The target was deoxyuridine 5'-triphosphate nucleotidohydrolase from Tubulinosematidae.

Target sequence: MVFKISKDCPTIKSIELVNGEYEIYANEDKTIEPDTQGKISTGIRMEFPNDYFAFINFKNDSVQTLAGVVDSDYRGELIVMLYNHSDKPFTFKRHEKCATITFHAIKHKMMVEKFE

Starting antibody Fv, with heavy chain (HC) and light chain (LC) each numbered sequentially: VH: EVQLQESGPSLVKPSQTLSLTCSVTGDSVSLDQWSWIRKFPGNKLEYMGYINFLGIIRYHPSLKSRISITRDTSKNQHYLQLSSVTTEDTATYYCANLVNDYWGEGTLVTVSA VL: DIVLTQSPATLSVTPGDSVSLSCRASQSVGNALHWYQQKSHESPRLLIKYATTLQSGIPSRFSGSGSGTDFTLSINSVETEDFGMYFCQQRYTYIPTFGGGTKLEIK

The two are predicted to dock like this:
């Protein structure tokens, strides 16, 4: 079982294992305005087995993740989608933690269509 | 390419309700916020309010008792209603998405007896 | 409401001059201040976001500086297409506010 990561360039802060969780870091300064969503570039791409999915999560008093599921066949840059539910702009600095990622095994069950 | 277009009557009588429609066309994208902004004679801009993709609505406090912003996502349209208008509501009205810097062409609404 | 005071109200220049436009906020807005240009019969156009970030497609002769309450839009070597109105806008609070504008006109 091999989980692979790659960086778009050498200055990207790579995923780090911190206290049992993989941390993902912003690759840009990004401000998310009140009542808006934002995309945080990470410069990271991943490969992992097709019997897993990845879950991206971040939450504090100001922002939280949107649409955190990453399929195993996704090969694009990992983008962290966040919503600012607070009344102030929220800023991530480049190389600041912007999410955690966890990997989850999928147990496939046989689905049988029934006709009535 | 996203395009925004305001439509509605160009003349409204005092005490009536001003009603405008913003139609969004082109590459349809669910964007964060849809705003209404007006420009008075003399080049003063006023942000009136917004509705976001979650349906959260916020209004300028000075307009709160008279303004309504709604949407119809199936038509890709947003609506402005401003009740009890006076001649001081004469302005060019814009719909906009400020996050992506999309603006309509603006529509002049004159409030006159 | 956060009041934005722009100065001067009118700025008359010859093409090729370099100019600075001021925007002062009644309270701190951090870096959540944006600059717009509006020419006659056109909609506003974003020039600078978050005090200093040049919007994609805007010429590099435009720049922004400042934070907190005092902000400046600079135009290095004004071109004929630059004449028009300039507005600052704060987006620090849910409801943005605009400055009163500076008219940039040919001398």
């Amino acid at each position: 079982m091999v989980f692979k990561i790659s960086k778009d360039c050498p200055t990207i802060k790579s995923i780090e294992l911190v206290n049992g969780e993989y941390e993902i870091y912003a690759n840009e300064d990004k401000t998310i305005e009140p009542d808006t969503q934002g995309k945080i570039s990470t410069g990271i791409r991943m490969e992992f087995p097709n019997d897993y999915f990845a879950f991206i999560n971040f939450k504090n008093d100001s922002v939280q993740t949107l649409a955190g599921v990453v399929d195993s066949d996704y090969r694009g840059e990992l983008i962290v989608m966040l919503y600012n539910h607070s009344d102030k702009p929220f800023t991530f600095k480049r190389h600041e933690k912007c999410a955690t990622i966890t990997f989850h095994a999928i147990k496939h069950k046989m689905m049988v269509e029934k006709f009535e | 390419e996203v395009q925004l277009q305001e439509s509605g009557p160009s003349l409204v009588k005092p005490s009536q309700t001003l009603s405008l429609t913003c139609s969004v066309t082109g590459d349809s994208v669910s964007l964060d916020q849809w705003s209404w902004i007006r420009k008075f004679p003399g080049n003063k801009l006023e942000y009136m309010g917004y509705i976001n993709f979650l349906g959260i609505i916020r209004y300028h406090p000075s307009l709160k008792s008279r303004i309504s912003i709604t949407r119809d996502t199936s038509k890709n349209q947003h609506y402005l209603q401003l009740s009890s208008v006076t001649t001081e509501d004469t302005a060019t009205y814009y719909c906009a998405n400020l996050v992506n810097d999309y603006w309509g062409e603006g529509t002049l609404v004159t409030v006159s007896a | 409401d956060i009041v934005l005071t722009q100065s001067p109200a009118t700025l008359s220049v010859t093409p090729g001059d370099s100019v600075s436009l001021s925007c002062r906020a009644s309270q701190s807005v951090g870096n959540a201040l944006h600059w717009y240009q509006q020419k006659s019969h056109e909609s506003p156009r974003l020039l600078i976001k978050y005090a200093t970030t040049l919007q994609s497609g805007i010429p590099s002769r435009f720049s922004g500086s400042g934070s907190g309450t005092d902000f400046t839009l600079s135009i290095n070597s004004v071109e004929t297409e630059d004449f028009g109105m300039y507005f600052c806008q704060q987006r620090y609070t849910y409801i943005p506010t605009f400055g009163g504008g500076t008219k940039l006109e040919i001398k």

Nothing was measured in a lab: every structure was predicted, and every effect was judged by how a model scored the interface.

The first variant carried HC R58H, replacing an arginine in CDR-H2 that formed a salt bridge with target Asp35. By the model, it was far less likely to bind than the starting design, which remained the running best. No reliable pose emerged. Histidine is shorter than arginine and mostly neutral, so it probably could not maintain the ion pair.

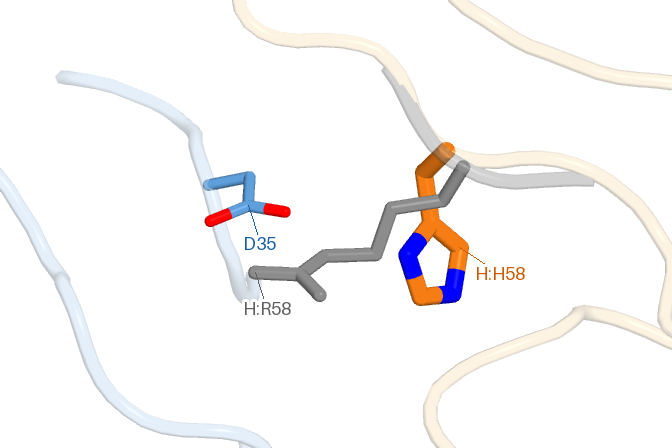
HC R58H is overlaid on the earlier pose beside target Asp35, with the old side chain gray, the new one orange and target residues blue. Each close-up shows one of several predicted models, with close polar atoms joined by dashes; only those that persist from model to model count as bonds in the text.

LC R91S changed a CDR-L3 arginine that lay against target Glu33 and made a salt bridge with it. This variant was inferior by the score and was dropped. The model could not place it with confidence. Serine has neither the reach nor the charge of arginine, suggesting that this second acidic residue also needed a positive partner.

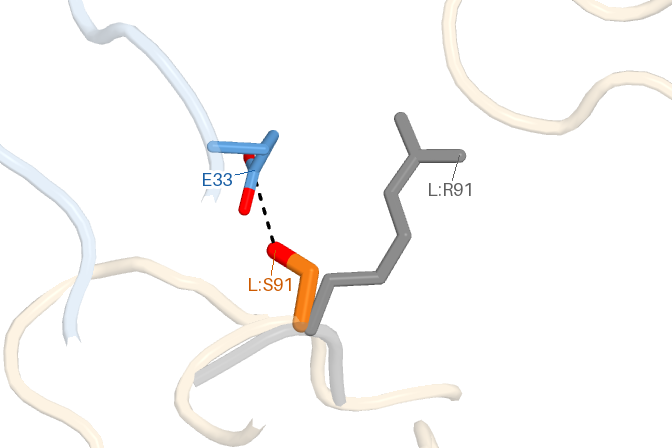
LC R91S is shown with target Glu33.

The next variant combined HC Y50I, HC R58N and LC R91V. HC Tyr50, in CDR-H2, had touched and hydrogen-bonded to target Asp35, while the arginines had paired with Asp35 and Glu33. The model rated the combination far less likely to bind, and it was discarded. Its pose was uncertain. Losing both salt bridges and a hydroxyl plausibly left the two carboxylates poorly satisfied, although the cost could not be divided among the changes.

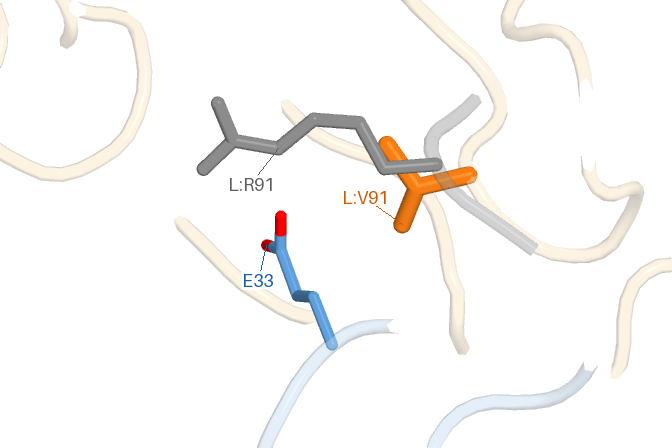
LC R91V is overlaid on the earlier pose near target Glu33.

HC Q33L, HC F53L and LC Y92R came together. HC Gln33, in CDR-H1, had hydrogen-bonded to the backbone of target Pro34 and Asp35 and touched Thr36. HC Phe53 had rested on target Gln37 and Tyr83, and LC Tyr92 on target Lys88 and Pro89. By the score the result was far inferior, so the starting design stood. No dependable pose was found. Leucine cannot make glutamine's side-chain hydrogen bonds, and two aromatic rings were also gone; any of these losses might have mattered.

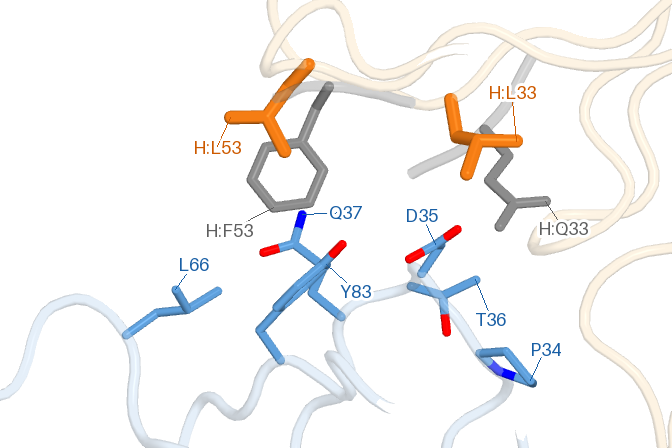
HC Q33L and F53L are overlaid on the earlier pose among target Pro34, Asp35, Thr36, Gln37, Leu66 and Tyr83.

LC Y94R replaced a CDR-L3 tyrosine that contacted target Pro34, Asp35, Ser86 and Asp87 and hydrogen-bonded to the Asp87 backbone. The model judged this variant more likely to bind, and it became the running best. The arginine still lay against Pro34 and Asp87, but now formed a salt bridge with Asp35 and a hydrogen bond to the backbone of target His85. A long, positive side chain apparently suited this acidic spot, adding an ion pair while preserving some packing.

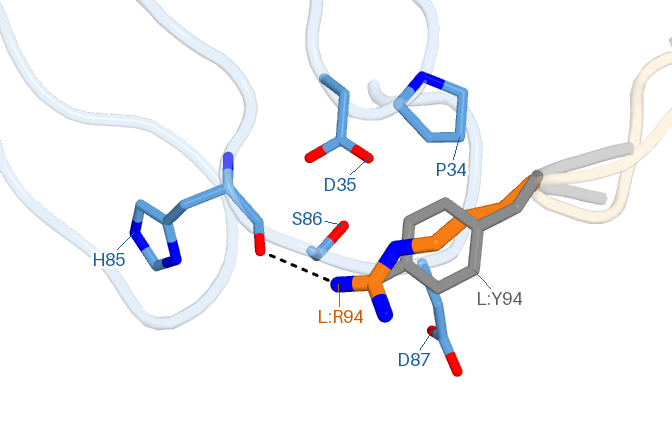
LC Y94R is shown with target Pro34, Asp35, His85, Ser86 and Asp87.

Next door, LC T93K altered a threonine that only grazed target Asp87. The variant was about level by the score and was not kept. The lysine sat near the like charge of target Lys88. LC Arg94 gained a backbone-to-backbone hydrogen bond with Asp87, while HC Asp32 lost its contacts with target Thr36 and Gln37. These effects may have cancelled, or each may have been minor.

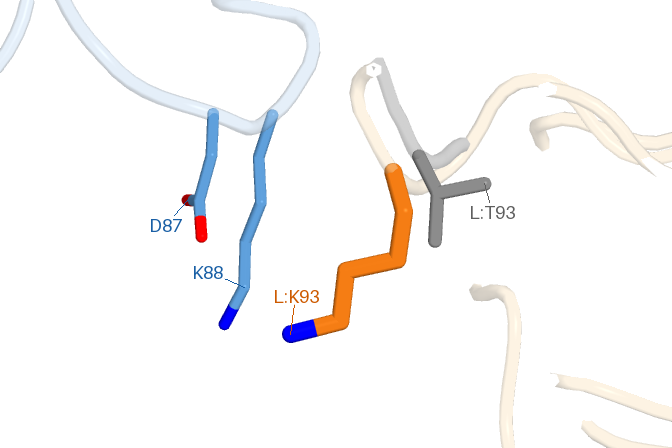
LC T93K is shown with target Asp87 and Lys88.

Another variant introduced LC G30D, Y50W and Y92R. In the running best, LC Gly30 in CDR-L1 had no stable contact, LC Tyr50 in CDR-L2 touched target Thr31 and hydrogen-bonded to Glu33, and LC Tyr92 leaned on target Lys88. The trio proved superior by the score, and all three were carried forward. LC Trp50 gave up the hydrogen bond but spread across target Thr31, Glu33 and Pro89. LC Asp30 made no lasting contact, and LC Arg92 packed against Lys88 despite their like charges. The broader indole ring was a plausible source of the gain, but it was not tested alone.

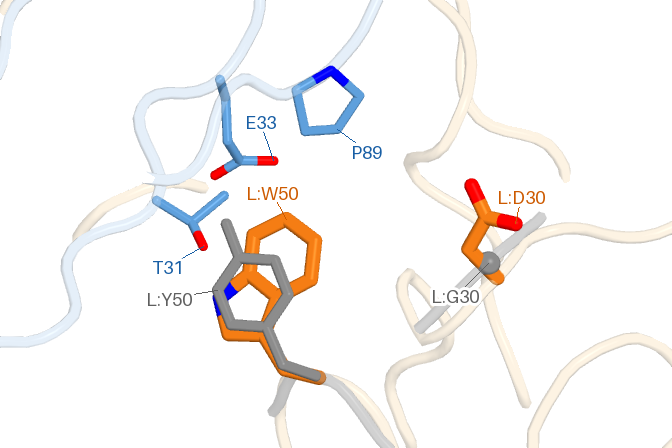
LC Y50W and G30D are shown with target Thr31, Glu33 and Pro89.

LC R94I replaced the arginine that touched target Pro34 and Asp87 and bonded to Asp35 and the His85 backbone. Binding became far less likely, by the model, and the arginine stayed. Isoleucine retained the packing against Pro34 and Asp87 but made neither polar interaction. The value of this position therefore seemed to lie mainly in the charged, hydrogen-bonding tip.

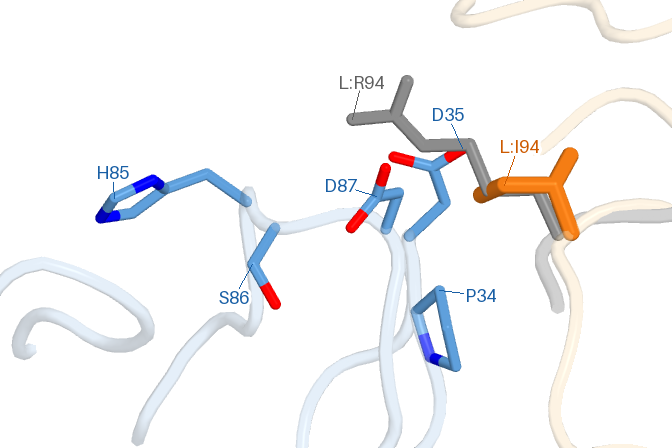
LC R94I is shown with target Pro34, Asp35, His85, Ser86 and Asp87.

HC Y50R, HC R58K and LC R91I then changed two partners of target Asp35 and the salt-bridge partner of target Glu33. This variant scored as far inferior and was set aside. The antibody shifted to a different pose, with HC Arg50 touching target Pro10 and hydrogen-bonding to the Asp8 backbone. LC Ile91 touched target Thr11 and made a backbone hydrogen bond to the target's own Arg94. HC Lys58 found no steady partner, and HC Gln33 and Asn52 lost their bonds to the Asp35 backbone. Positive charge near Asp35 was seemingly not enough to hold the site when all three side chains changed.

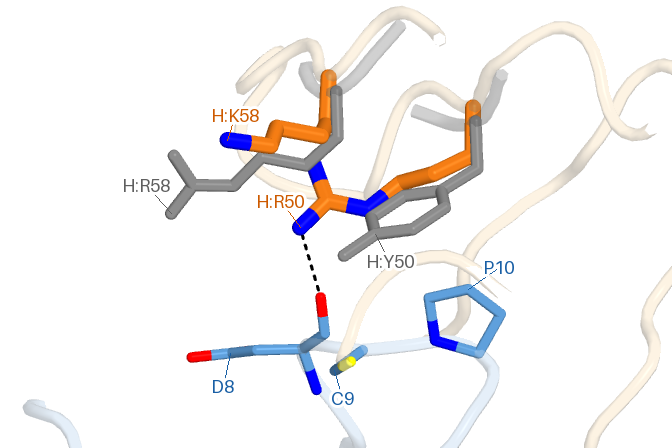
HC Y50R and R58K are shown near target Asp8, Cys9 and Pro10, with the earlier binder overlaid on the new pose.

HC L54R changed a CDR-H2 leucine that rested on target Tyr83. By the model, the variant was about as likely to bind as the running best, so leucine remained. Arginine packed against the same ring. Its aliphatic stem probably stood in for leucine, while its charge gained no salt bridge.

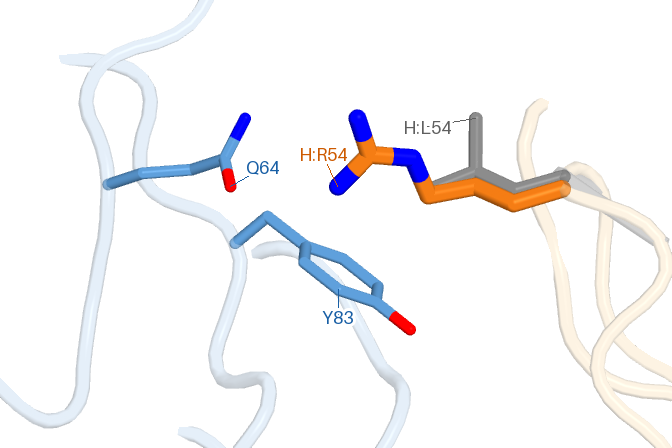
HC L54R is shown with target Gln64 and Tyr83.

LC R94Y restored the original tyrosine in place of the arginine bonded to target Asp35 and the His85 backbone. The reversion was far inferior by the score and was rejected. It yielded no trustworthy pose. Arginine had now outperformed both an aromatic and an aliphatic residue here, supporting the inference that its ion pair mattered more than bulk.

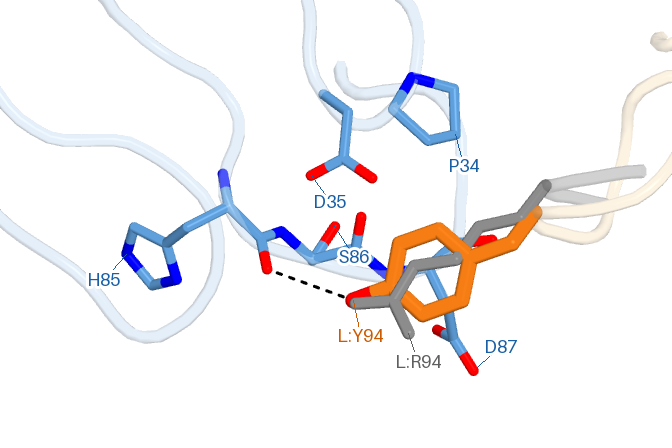
LC R94Y is shown with target Pro34, Asp35, His85, Ser86 and Asp87.

LC R92Y reverted the arginine lying against target Lys88. The score rated the two designs as comparable, and the running best kept its arginine. Tyrosine also packed on Lys88, without the like-charge pairing. Charge seemed to matter little here, and the earlier gain from three LC changes more likely came from Trp50, Asp30 or both.

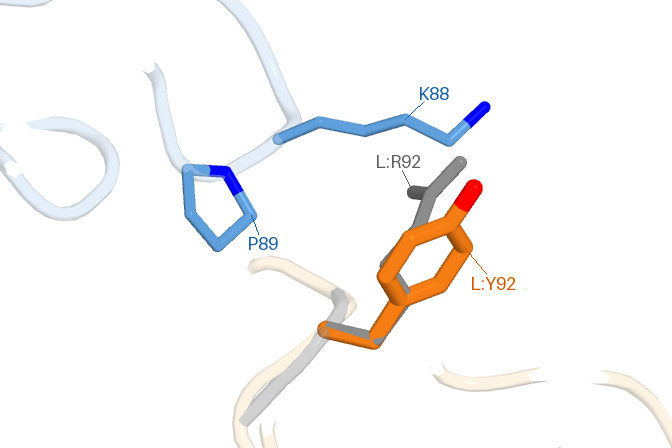
LC R92Y is shown with target Lys88 and Pro89.

HC Y50V, HC L54F and LC R91P altered residues that contacted target Asp35, Tyr83 and Glu33, respectively. The model found this variant far less likely to bind, and none of the changes was retained. The pose was unresolved. Valine and proline offer nothing polar to a carboxylate, and proline might also have distorted CDR-L3. The effect of HC Phe54 could not be separated from theirs.

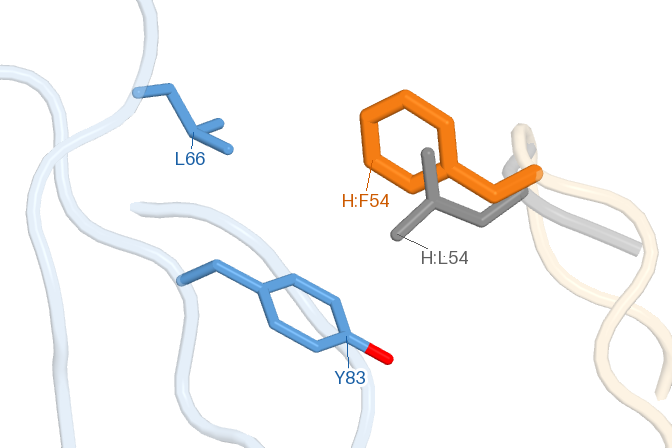
HC L54F is overlaid on the earlier pose near target Leu66 and Tyr83.

HC D32Q was combined with LC W50K and R92W. HC Asp32, in CDR-H1, had touched target Thr36 and Gln37 and hydrogen-bonded to the Gln37 backbone. LC Trp50 had covered target Thr31, Glu33 and Pro89, and LC Arg92 had touched Lys88. The variant came out inferior by the score and was not adopted. HC Gln32 made no stable contact, and LC Lys50 reached only Thr31, with which it formed a hydrogen bond. LC Trp92 packed on Lys88 and Pro89, and HC Asn52 gained packing on target Asp35, but LC Arg94 left target Pro34. The losses, perhaps especially the ring at LC 50, apparently outweighed the new contacts.

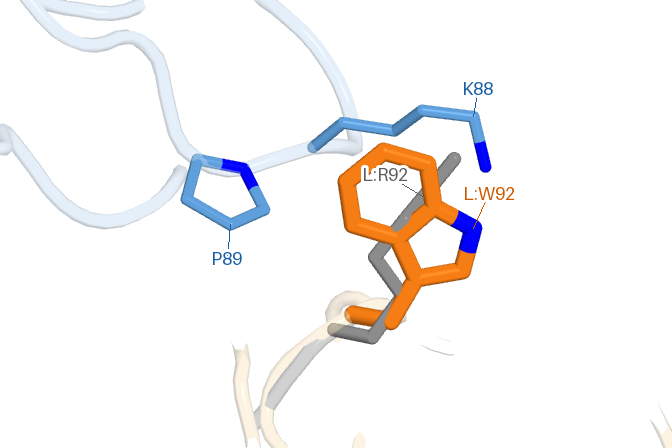
LC R92W is shown with target Lys88 and Pro89.

HC L31E, Q33R and L98T were made together. HC Leu31 in CDR-H1 and Leu98 in CDR-H3 had no steady contacts, whereas HC Gln33 bonded to the backbone of target Pro34 and Asp35 and touched Thr36. This variant was more likely to bind, by the model, and became the running best. HC Arg33 kept the Pro34 hydrogen bond and Thr36 contact, lost the bond to Asp35, and added a salt bridge with target Glu33. HC Glu31 and Thr98 made no lasting contacts. The extra ion pair was the most evident explanation, though no variant isolated it.

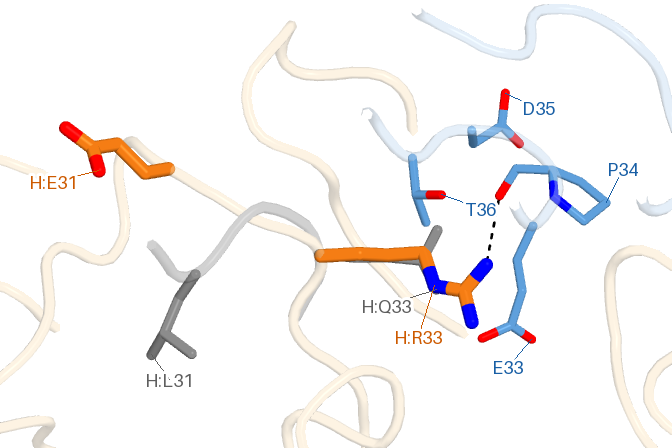
HC Q33R and L31E are shown with target Glu33, Pro34, Asp35 and Thr36.

That variant was the best overall, carrying HC L31E, Q33R and L98T with LC G30D, Y50W, Y92R and Y94R. It was far superior to the start by the score, although its predicted interface was only moderately confident.

Final design: VH: EVQLQESGPSLVKPSQTLSLTCSVTGDSVSEDRWSWIRKFPGNKLEYMGYINFLGIIRYHPSLKSRISITRDTSKNQHYLQLSSVTTEDTATYYCANTVNDYWGEGTLVTVSA VL: DIVLTQSPATLSVTPGDSVSLSCRASQSVDNALHWYQQKSHESPRLLIKWATTLQSGIPSRFSGSGSGTDFTLSINSVETEDFGMYFCQQRRTRIPTFGGGTKLEIK

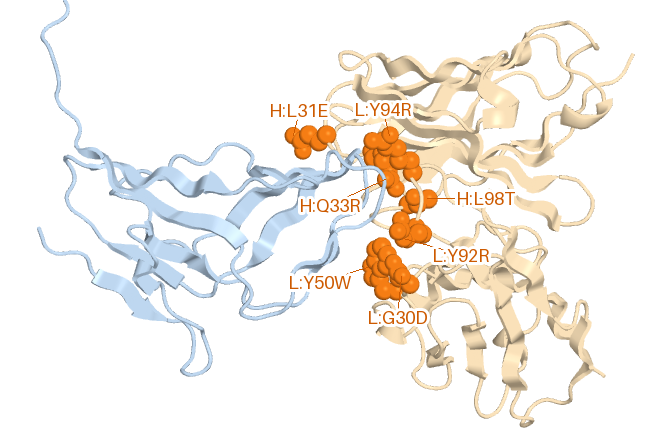
The final complex is shown with the target pale blue, the binder pale orange and side chains that differ from the start as orange spheres.

The predictions favored surrounding target Glu33 and Asp35 with arginines: HC 33 and LC 91 for Glu33, and HC 58 and LC 94 for Asp35. Single changes supported all of these but HC 33. Hydrogen-bonding residues completed the network, with HC Tyr50 meeting Asp35 and HC Asn52 meeting its backbone and target Tyr83, though neither was tested alone.

Around this polar core, the favored design had broad rings: LC Trp50 over target Thr31, Glu33 and Pro89, and HC Phe53 against target Gln37, Leu66 and Tyr83. HC 54 accepted leucine or arginine, and LC 92 tyrosine or arginine. Extra positive charge brought no predicted benefit where it formed no salt bridge, as at HC 54 and LC 93. Above all, the predictions argued against giving Glu33 and Asp35 short, neutral or hydrophobic side chains in place of their arginine partners.